# Substitutions in an antibody Fv against an HTH DtxR-type domain

The target is an HTH DtxR-type domain-containing protein from unclassified Lachnospiraceae: MKKKKSVEDYLKTVYILSKNKDVHGADIARAIGVSRPTVCVSLKALEEEGYILMDDAREVHLTEKGLQIAEETYERHNTLC

The starting Fv (chains H: and L:, numbered sequentially; unprefixed residues are the target's): VH: DVQLQESGPSLVKPSQTLSLTCSVTGDSIKRGGASWIRKFPGNRLEYMGYVTSKGAQYYNPSLKSRISITRDTSKNQYYLDLNSVTTEDTATYYCANQGFRYWGQGTLVTVSA VL: DIVLTQSPATLSVTPGNSVSLSCRASQSIDNFFHWYQQKSHESPRLLIKAASTLLSGIPSRFSGSGSGTDFTLSINSVETEDFGMYFCQQIQKFPSTFGGGTKLEIK

A model of the two together, with the target as the first chain:
Amino acid sequence: MKKKKSVEDYLKTVYILSKNKDVHGADIARAIGVSRPTVCVSLKALEEEGYILMDDAREVHLTEKGLQIAEETYERHNTLC
Amino acid sequence: DVQLQESGPSLVKPSQTLSLTCSVTGDSIKRGGASWIRKFPGNRLEYMGYVTSKGAQYYNPSLKSRISITRDTSKNQYYLDLNSVTTEDTATYYCANQGFRYWGQGTLVTVSA
Amino acid sequence: DIVLTQSPATLSVTPGNSVSLSCRASQSIDNFFHWYQQKSHESPRLLIKAASTLLSGIPSRFSGSGSGTDFTLSINSVETEDFGMYFCQQIQKFPSTFGGGTKLEIK
Repeated sequence: MKKKKSVEDYLKTVYILSKNKDVHGADIARAIGVSRPTVCVSLKALEEEGYILMDDAREVHLTEKGLQIAEETYERHNTLC
Repeated sequence: DVQLQESGPSLVKPSQTLSLTCSVTGDSIKRGGASWIRKFPGNRLEYMGYVTSKGAQYYNPSLKSRISITRDTSKNQYYLDLNSVTTEDTATYYCANQGFRYWGQGTLVTVSA
Repeated sequence: DIVLTQSPATLSVTPGNSVSLSCRASQSIDNFFHWYQQKSHESPRLLIKAASTLLSGIPSRFSGSGSGTDFTLSINSVETEDFGMYFCQQIQKFPSTFGGGTKLEIK
């Protein structure tokens, strides 16, 4: 799995979406503009690396590790603007 | 300004359940999870577990059969239950959220016969 | 569990001098690493996240460096309010773990 840009994009997306709703793969696919099968593969890899957890309802949650990346990415984009 | 405050009994007898509440003001707990951490006498910190903003639970394996971390969004509170306590569970208990930016003041729980 | 070893256990310093505190991980944790200060009768205070990112409101005399297994907290020109305990934390692998602490005390 690509560790830098793709990981950052997914985790930032989960972070932003989680502020307003339960986050599922379909929500991420719509937000990023990629197919649901692509998102499924990426989420599985993110979970294996410890960035996210998926519960029995297939909702996506950031771990503390995932949150660190998501916040850094979010803050970097807001600061550079 | 986000504030967390732990509350509950300061003395618990062995074999009982330790039950603590973390009350949050200044933000809604619907948007984020929280962790429980304890500090033993002698300055050893232990991460106990985490509950997500939607109630999913993740526990330190050392405590897995004894621990429950829950929340009530209508009361804006997190809860810690630790079953079958011993004197080795004597510690100061903290709740923390938002990537460990905000911590409660801590509450000392002594387990003694 | 990933073991974090902090050294020294106690560090005595005269205000105005600079110090470095060490934390070593039993395996690579990249930069999934935080530093905390804890003064007597207070809760831990997050100083530095992600090994080197200073939290808002933390004085610029604090800095963090390292990645992988060896991490350093540096304090340039220690002030009297800096005395207390310092803890490191890894968040690379669940469960998160903490180091045993370094006590920074007046010489």

All structures and binding effects here are computed predictions, not experimental measurements.

## H:Phe100→Tyr and L:Phe33→Tyr

Q: H:Phe100, in CDR-H3, rests against Glu64, while L:Phe33, in CDR-L1, grazes Gln68. What does adding a hydroxyl to each ring do?

A: The modelled interaction hardly changes, so the starting design remains the template, the best so far. H:Tyr100 hydrogen-bonds to Glu64, as do H:Ser35 and H:Tyr47, but L:Tyr33 makes no lasting contact. Lost packing against Glu59 and between L:Ile91 and Glu64 may offset the gains.

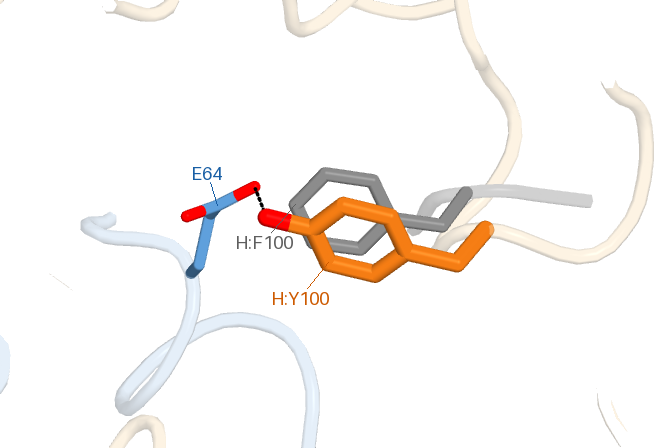
H:Phe100→Tyr beside Glu64, with the old side chain gray, the new one orange and the target blue. In every panel, a dashed line is a polar contact in that particular model; the description keeps to bonds found in a majority of the models.

## H:Ser53→Lys and L:Gln92→Asp

Q: H:Ser53, in CDR-H2, has no regular partner, and L:Gln92, in CDR-L3, hydrogen-bonds to Lys65. How does a variant with charges at both positions fare?

A: The modelled interaction gets much stronger, and this variant becomes the template. H:Lys53 reaches the Ser18 backbone with a hydrogen bond, and L:Asp92 forms a salt bridge with Lys65. Either or both could be responsible, apparently outweighing the like charge of L:Lys93, now near Lys65.

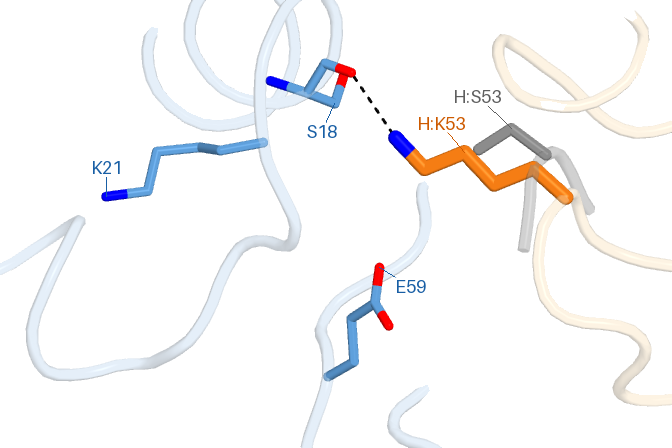
H:Ser53→Lys with Ser18, Lys21 and Glu59.

## L:Phe33→Asn

Q: L:Phe33 only brushes Gln68. What happens with a small polar residue here?

A: The modelled interaction weakens, and the template stays. L:Asn33 is just as peripheral, but its neighbour L:Phe32 loses contact with Tyr51. An aromatic ring at L:33 may help hold the loop in shape.

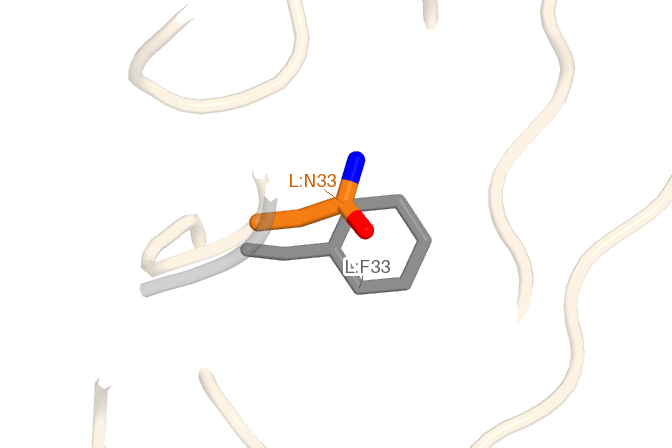
L:Phe33→Asn, with no target residue close enough to draw.

## L:Asn31→Ile and L:Ile91→Val

Q: L:Asn31 hydrogen-bonds to Gln68 through both backbone and side chain. L:Ile91, in CDR-L3, lies against Glu64, Lys65 and Gln68. What follows from making the first nonpolar and the second shorter?

A: A far weaker modelled interaction rules this variant out. L:Ile31 keeps only the backbone bond, having no polar side chain, and L:Val91 reaches only Glu64. Both loosen the hold on Gln68, a plausible shared cause.

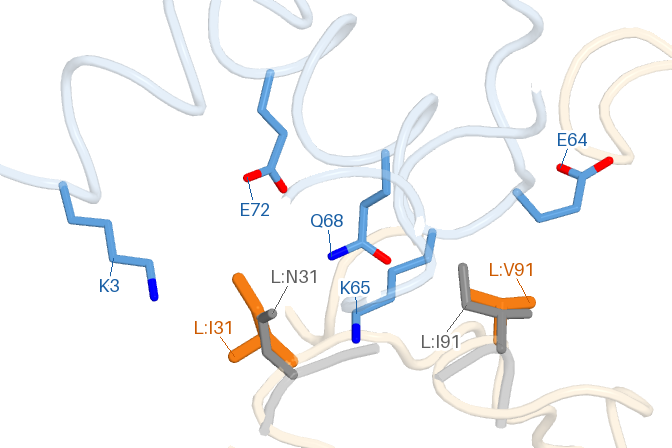
L:Asn31→Ile and L:Ile91→Val with Glu64, Lys65, Gln68 and Glu72.

## L:Asp92→Tyr

Q: L:Asp92 pairs with the positive charge of Lys65. How does tyrosine compare?

A: It makes the modelled interaction much weaker and is not kept. The complex cannot be placed reliably, so its contacts are unknown. Losing the salt bridge while adding a bulky ring is a likely cause.

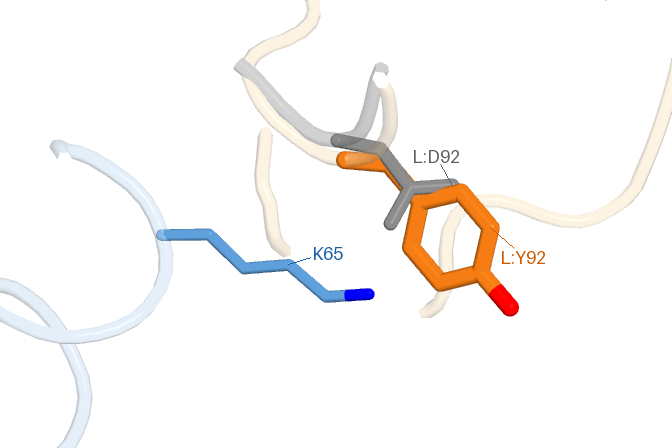
L:Asp92→Tyr beside Lys65.

## H:Lys54→Arg and H:Ala56→Asn

Q: In CDR-H2, H:Lys54 forms a salt bridge with Asp22 and leans on Glu59 and His61, while H:Ala56 skims Asp55. What do larger side chains bring?

A: The modelled interaction gets weaker, so the template stands. H:Arg54 keeps lysine's contacts and adds a salt bridge to Glu59, and H:Asn56 settles against Asp55. These apparent gains do not explain the decline.

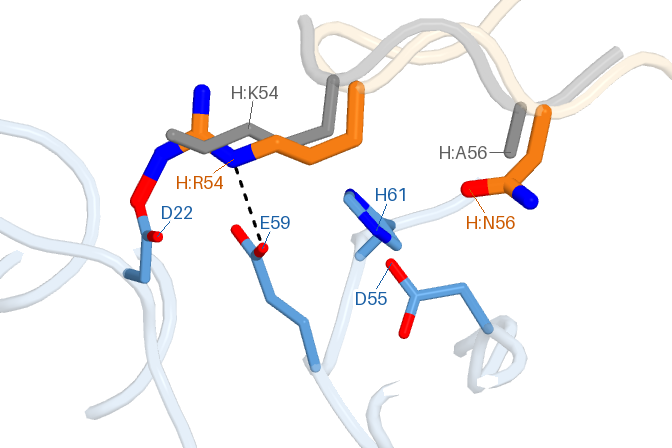
H:Lys54→Arg and H:Ala56→Asn with Asp22, Asp55, Glu59 and His61.

## H:Tyr58→Phe and L:Ala50→Thr

Q: H:Tyr58, in CDR-H2, sits against Leu53, and L:Ala50, in CDR-L2, against Gln68. What if the first loses its hydroxyl and the second grows a branch?

A: The modelled interaction weakens sharply, and neither substitution is kept. No dependable binding geometry emerges. Threonine might crowd Gln68, or the tyrosine hydroxyl might matter, but this variant cannot separate the two.

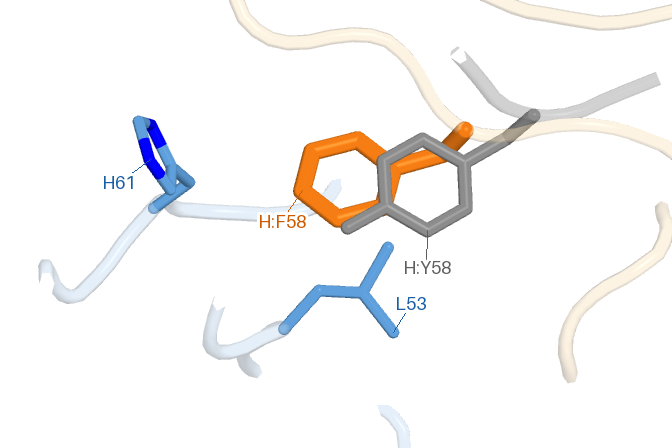
H:Tyr58→Phe with Leu53 and His61.

## H:Tyr50→Ile

Q: H:Tyr50, at the start of CDR-H2, has only a marginal contact with Glu64. What is the effect of isoleucine?

A: The template is retained, since the modelled interaction becomes far weaker. H:Ile50 has no consistent target contact. So small a contact change hardly explains the drop; perhaps the ring supports the surrounding loops.

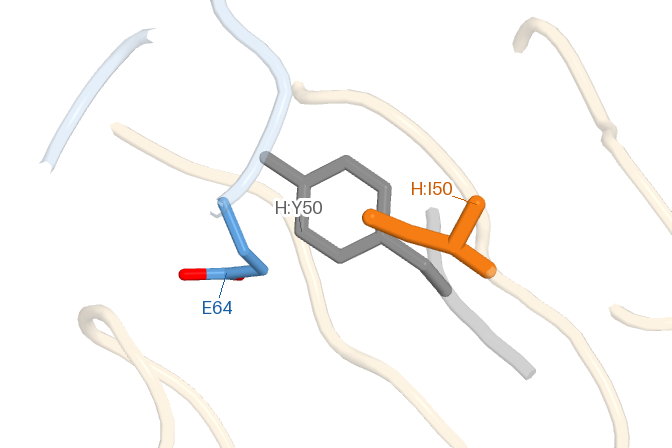
H:Tyr50→Ile near Glu64.

## H:Ser35→Ile and L:Phe32→Leu

Q: H:Ser35, in CDR-H1, just reaches Glu64. L:Phe32, in CDR-L1, nestles among Tyr51, Lys65, Gln68 and Ile69. How do aliphatic replacements perform?

A: The modelled interaction is much weaker, and both are discarded. The docking is too uncertain to assign contacts. Leucine may fill the ring's site poorly, and isoleucine may intrude near the charged Glu64.

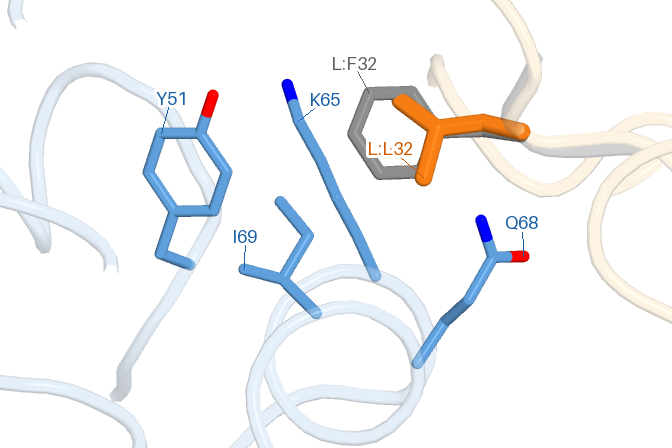
L:Phe32→Leu with Tyr51, Lys65, Gln68 and Ile69.

## L:Phe32→Asn

Q: L:Phe32 spans Tyr51, Lys65, Gln68 and Ile69. What does asparagine do there as the sole substitution?

A: It greatly weakens the modelled interaction, leaving the template in place. Again the model finds no trustworthy arrangement. This time the loss belongs to L:32 alone, suggesting that the site needs a broad hydrophobic face.

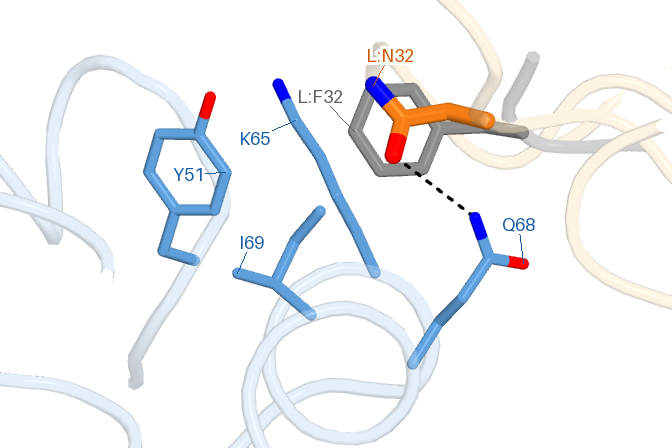
L:Phe32→Asn with Tyr51, Lys65, Gln68 and Ile69.

## H:Lys53→Phe and L:Ile91→Tyr

Q: H:Lys53 bonds to the Ser18 backbone, and L:Ile91 contacts Glu64, Lys65 and Gln68. What happens when both become aromatic?

A: The variant is dropped for a much weaker modelled interaction. H:Phe53 finds no stable partner. L:Tyr91 keeps the packing and hydrogen-bonds to Gln68, and the H:Gly99 backbone bonds to Glu64. However, L:Asn31 loses its backbone bond to Gln68, and H:Arg101 and L:Lys49 lose their salt bridges to Glu71. The added bulk may shift the interface.

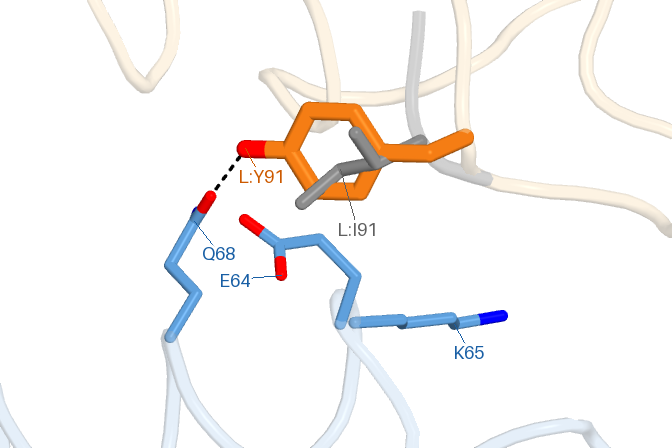
L:Ile91→Tyr with Glu64, Lys65 and Gln68.

## H:Phe100→Asp and L:Ile91→Leu

Q: H:Phe100 borders Glu64, as does L:Ile91, which also meets Lys65 and Gln68. How do an acid and an isomer of isoleucine compare?

A: The modelled interaction gets weaker, and the template holds. H:Asp100 puts a negative charge beside Glu64, and L:Leu91 retains only its Glu64 contact. Repulsion and reduced packing probably outweigh a new bond from the H:Gly99 backbone to Glu64.

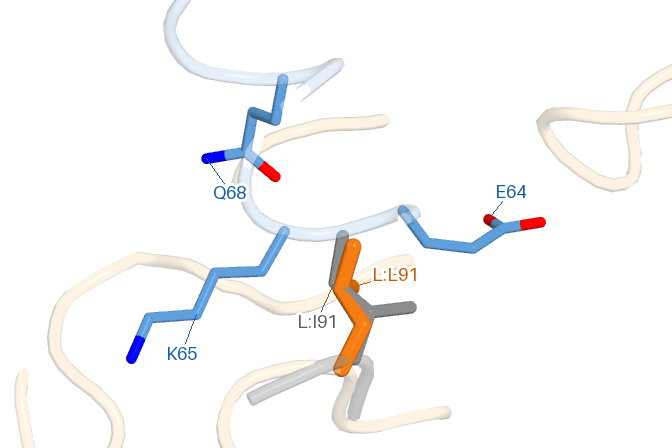
L:Ile91→Leu with Glu64, Lys65 and Gln68.

## H:Lys54→Gly and H:Gly99→Gln

Q: H:Lys54 engages Asp22, Glu59 and His61, whereas H:Gly99, in CDR-H3, lightly touches Glu64 and Leu67. What comes of removing one side chain and adding another?

A: The modelled interaction stays about level, so the template is unchanged. H:Gly54 merely grazes Glu59. H:Gln99 lies against Leu67 and hydrogen-bonds to Glu71, while H:Gln98 and H:Tyr47 also gain contacts. Both salt bridges to Glu71 disappear, as does L:Phe32's contact with Tyr51. Gains and losses seem to cancel.

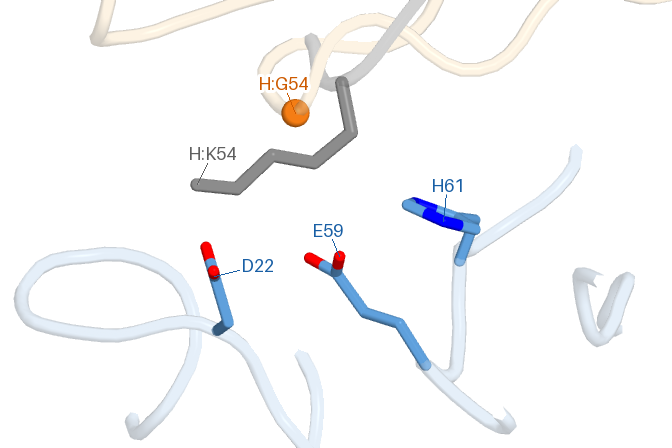
H:Lys54→Gly with Asp22, Glu59 and His61.

## H:Thr52→Ala and H:Ala56→Arg

Q: In CDR-H2, H:Thr52 rests on His61 and H:Ala56 brushes Asp55. What results from shrinking the first and lengthening the second?

A: The modelled interaction becomes much weaker, and the pair is set aside. H:Ala52 no longer holds His61, while H:Arg56 hydrogen-bonds to the Met54 backbone. Lost packing, arginine's bulk or both could be responsible.

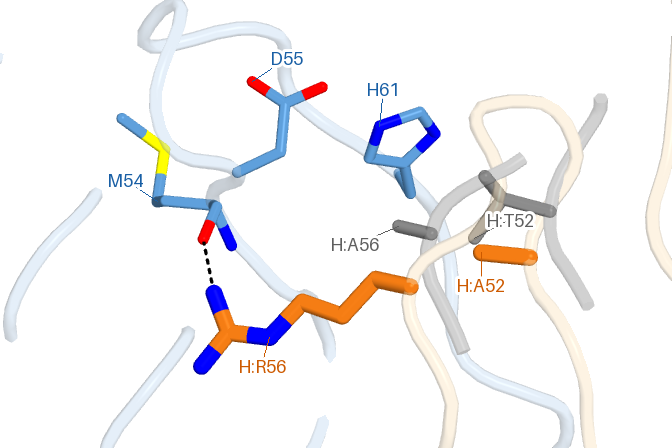
H:Thr52→Ala and H:Ala56→Arg with Met54, Asp55 and His61.

## H:Thr52→Leu and H:Gln57→Leu

Q: H:Thr52 contacts His61, while H:Gln57, further along the loop, has no steady partner. How does leucine at both positions fare?

A: The modelled interaction gets stronger, making this the template. H:Leu52 keeps the His61 contact, and H:Leu57 just reaches Leu53. H:Lys53 leaves Ser18 for a salt bridge with Asp22, and H:Arg31 engages Asp22 and Lys21, while H:Lys54 releases Asp22 and His61. The gain may reflect hydrophobic cover on the target's strands or these rearranged charges.

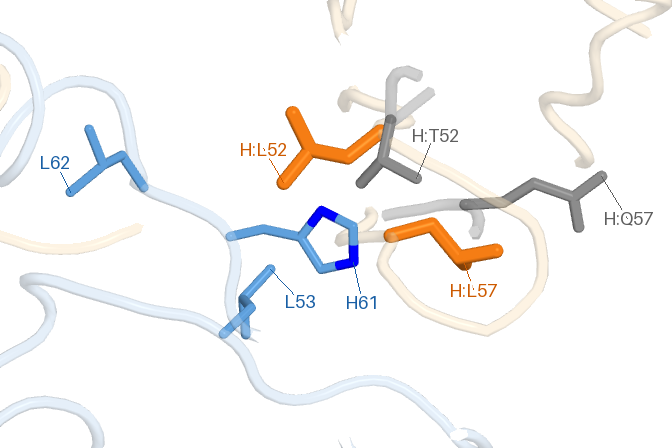
H:Thr52→Leu and H:Gln57→Leu with Leu53, His61 and Leu62.

## L:His34→Arg

Q: L:His34, at the end of CDR-L1, makes a glancing contact with Gln68. What does a longer, positive side chain do?

A: It strengthens the modelled interaction and joins the template. L:Arg34 forms a salt bridge with Glu64, probably giving that enclosed acid a useful counter-charge. H:Gln98 also bonds to the Leu62 backbone and meets Leu67, although H:Arg101 lets go of Glu71.

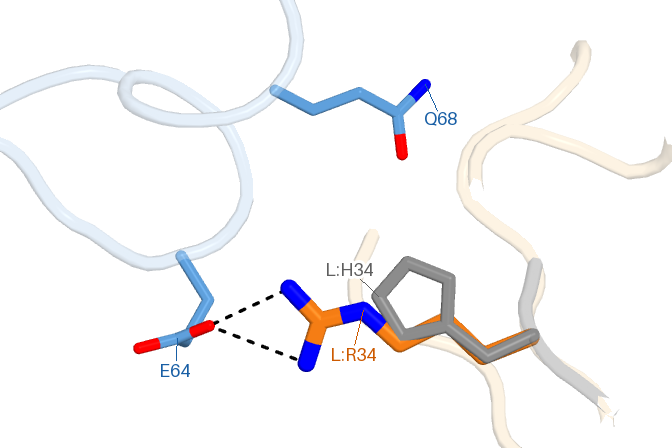
L:His34→Arg with Glu64 and Gln68.

## H:Arg101→Tyr and L:Phe94→Leu

Q: H:Arg101, in CDR-H3, now lacks a lasting contact, and L:Phe94, in CDR-L3, lies against Thr63. What if the first gains a ring and the second loses one?

A: Little changes in the modelled interaction, and the template remains. H:Tyr101 rests against Glu71 and hydrogen-bonds to it, but L:Leu94 loses Thr63 and L:Asp92 loses a backbone bond to Lys65. The trade appears even.

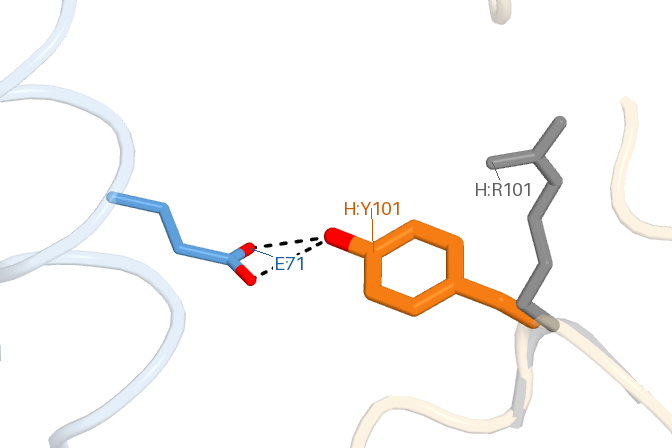
H:Arg101→Tyr beside Glu71.

## What the predictions favor against this target

The best design overall carries H:Thr52→Leu, H:Ser53→Lys, H:Gln57→Leu, L:His34→Arg and L:Gln92→Asp: VH: DVQLQESGPSLVKPSQTLSLTCSVTGDSIKRGGASWIRKFPGNRLEYMGYVLKKGALYYNPSLKSRISITRDTSKNQYYLDLNSVTTEDTATYYCANQGFRYWGQGTLVTVSA VL: DIVLTQSPATLSVTPGNSVSLSCRASQSIDNFFRWYQQKSHESPRLLIKAASTLLSGIPSRFSGSGSGTDFTLSINSVETEDFGMYFCQQIDKFPSTFGGGTKLEIK

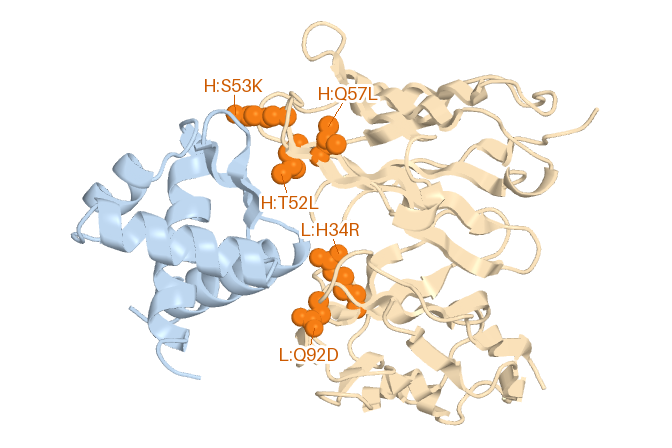
The final complex, with the target pale blue, the binder pale orange and substituted side chains as orange spheres.

Its modelled interaction is far stronger than the starting design's, and its interface is confidently predicted.

Along the target helix running from Glu64 to Glu71, the predictions favor complementary charges: L:Arg34 for Glu64, L:Asp92 for Lys65 and the framework's L:Lys49 for Glu71. They also favor the ring of L:Phe32 among Tyr51, Lys65, Gln68 and Ile69. Gln68 appears to suit a polar L:Asn31 and a small L:Ala50, while Glu64 is flanked by an aromatic H:100 and by L:Ile91, although these positions changed only in pairs.

On the neighbouring strands and loop, the favored pattern is hydrophobic H:Leu52 against His61, aromatic H:Tyr50 against Leu53, and positive H:Lys53 bridging Asp22 and Glu59. H:Gln98 adds a bond to the Leu62 backbone.

The predictions argue against removing the rings at H:50, L:32 or L:33, and against tyrosine at L:92. Paired substitutions also caution against an acid beside Glu64, a smaller H:52 or a larger H:56. Extra hydrogen bonds and salt bridges do not guarantee a stronger modelled interaction, particularly when they displace existing contacts.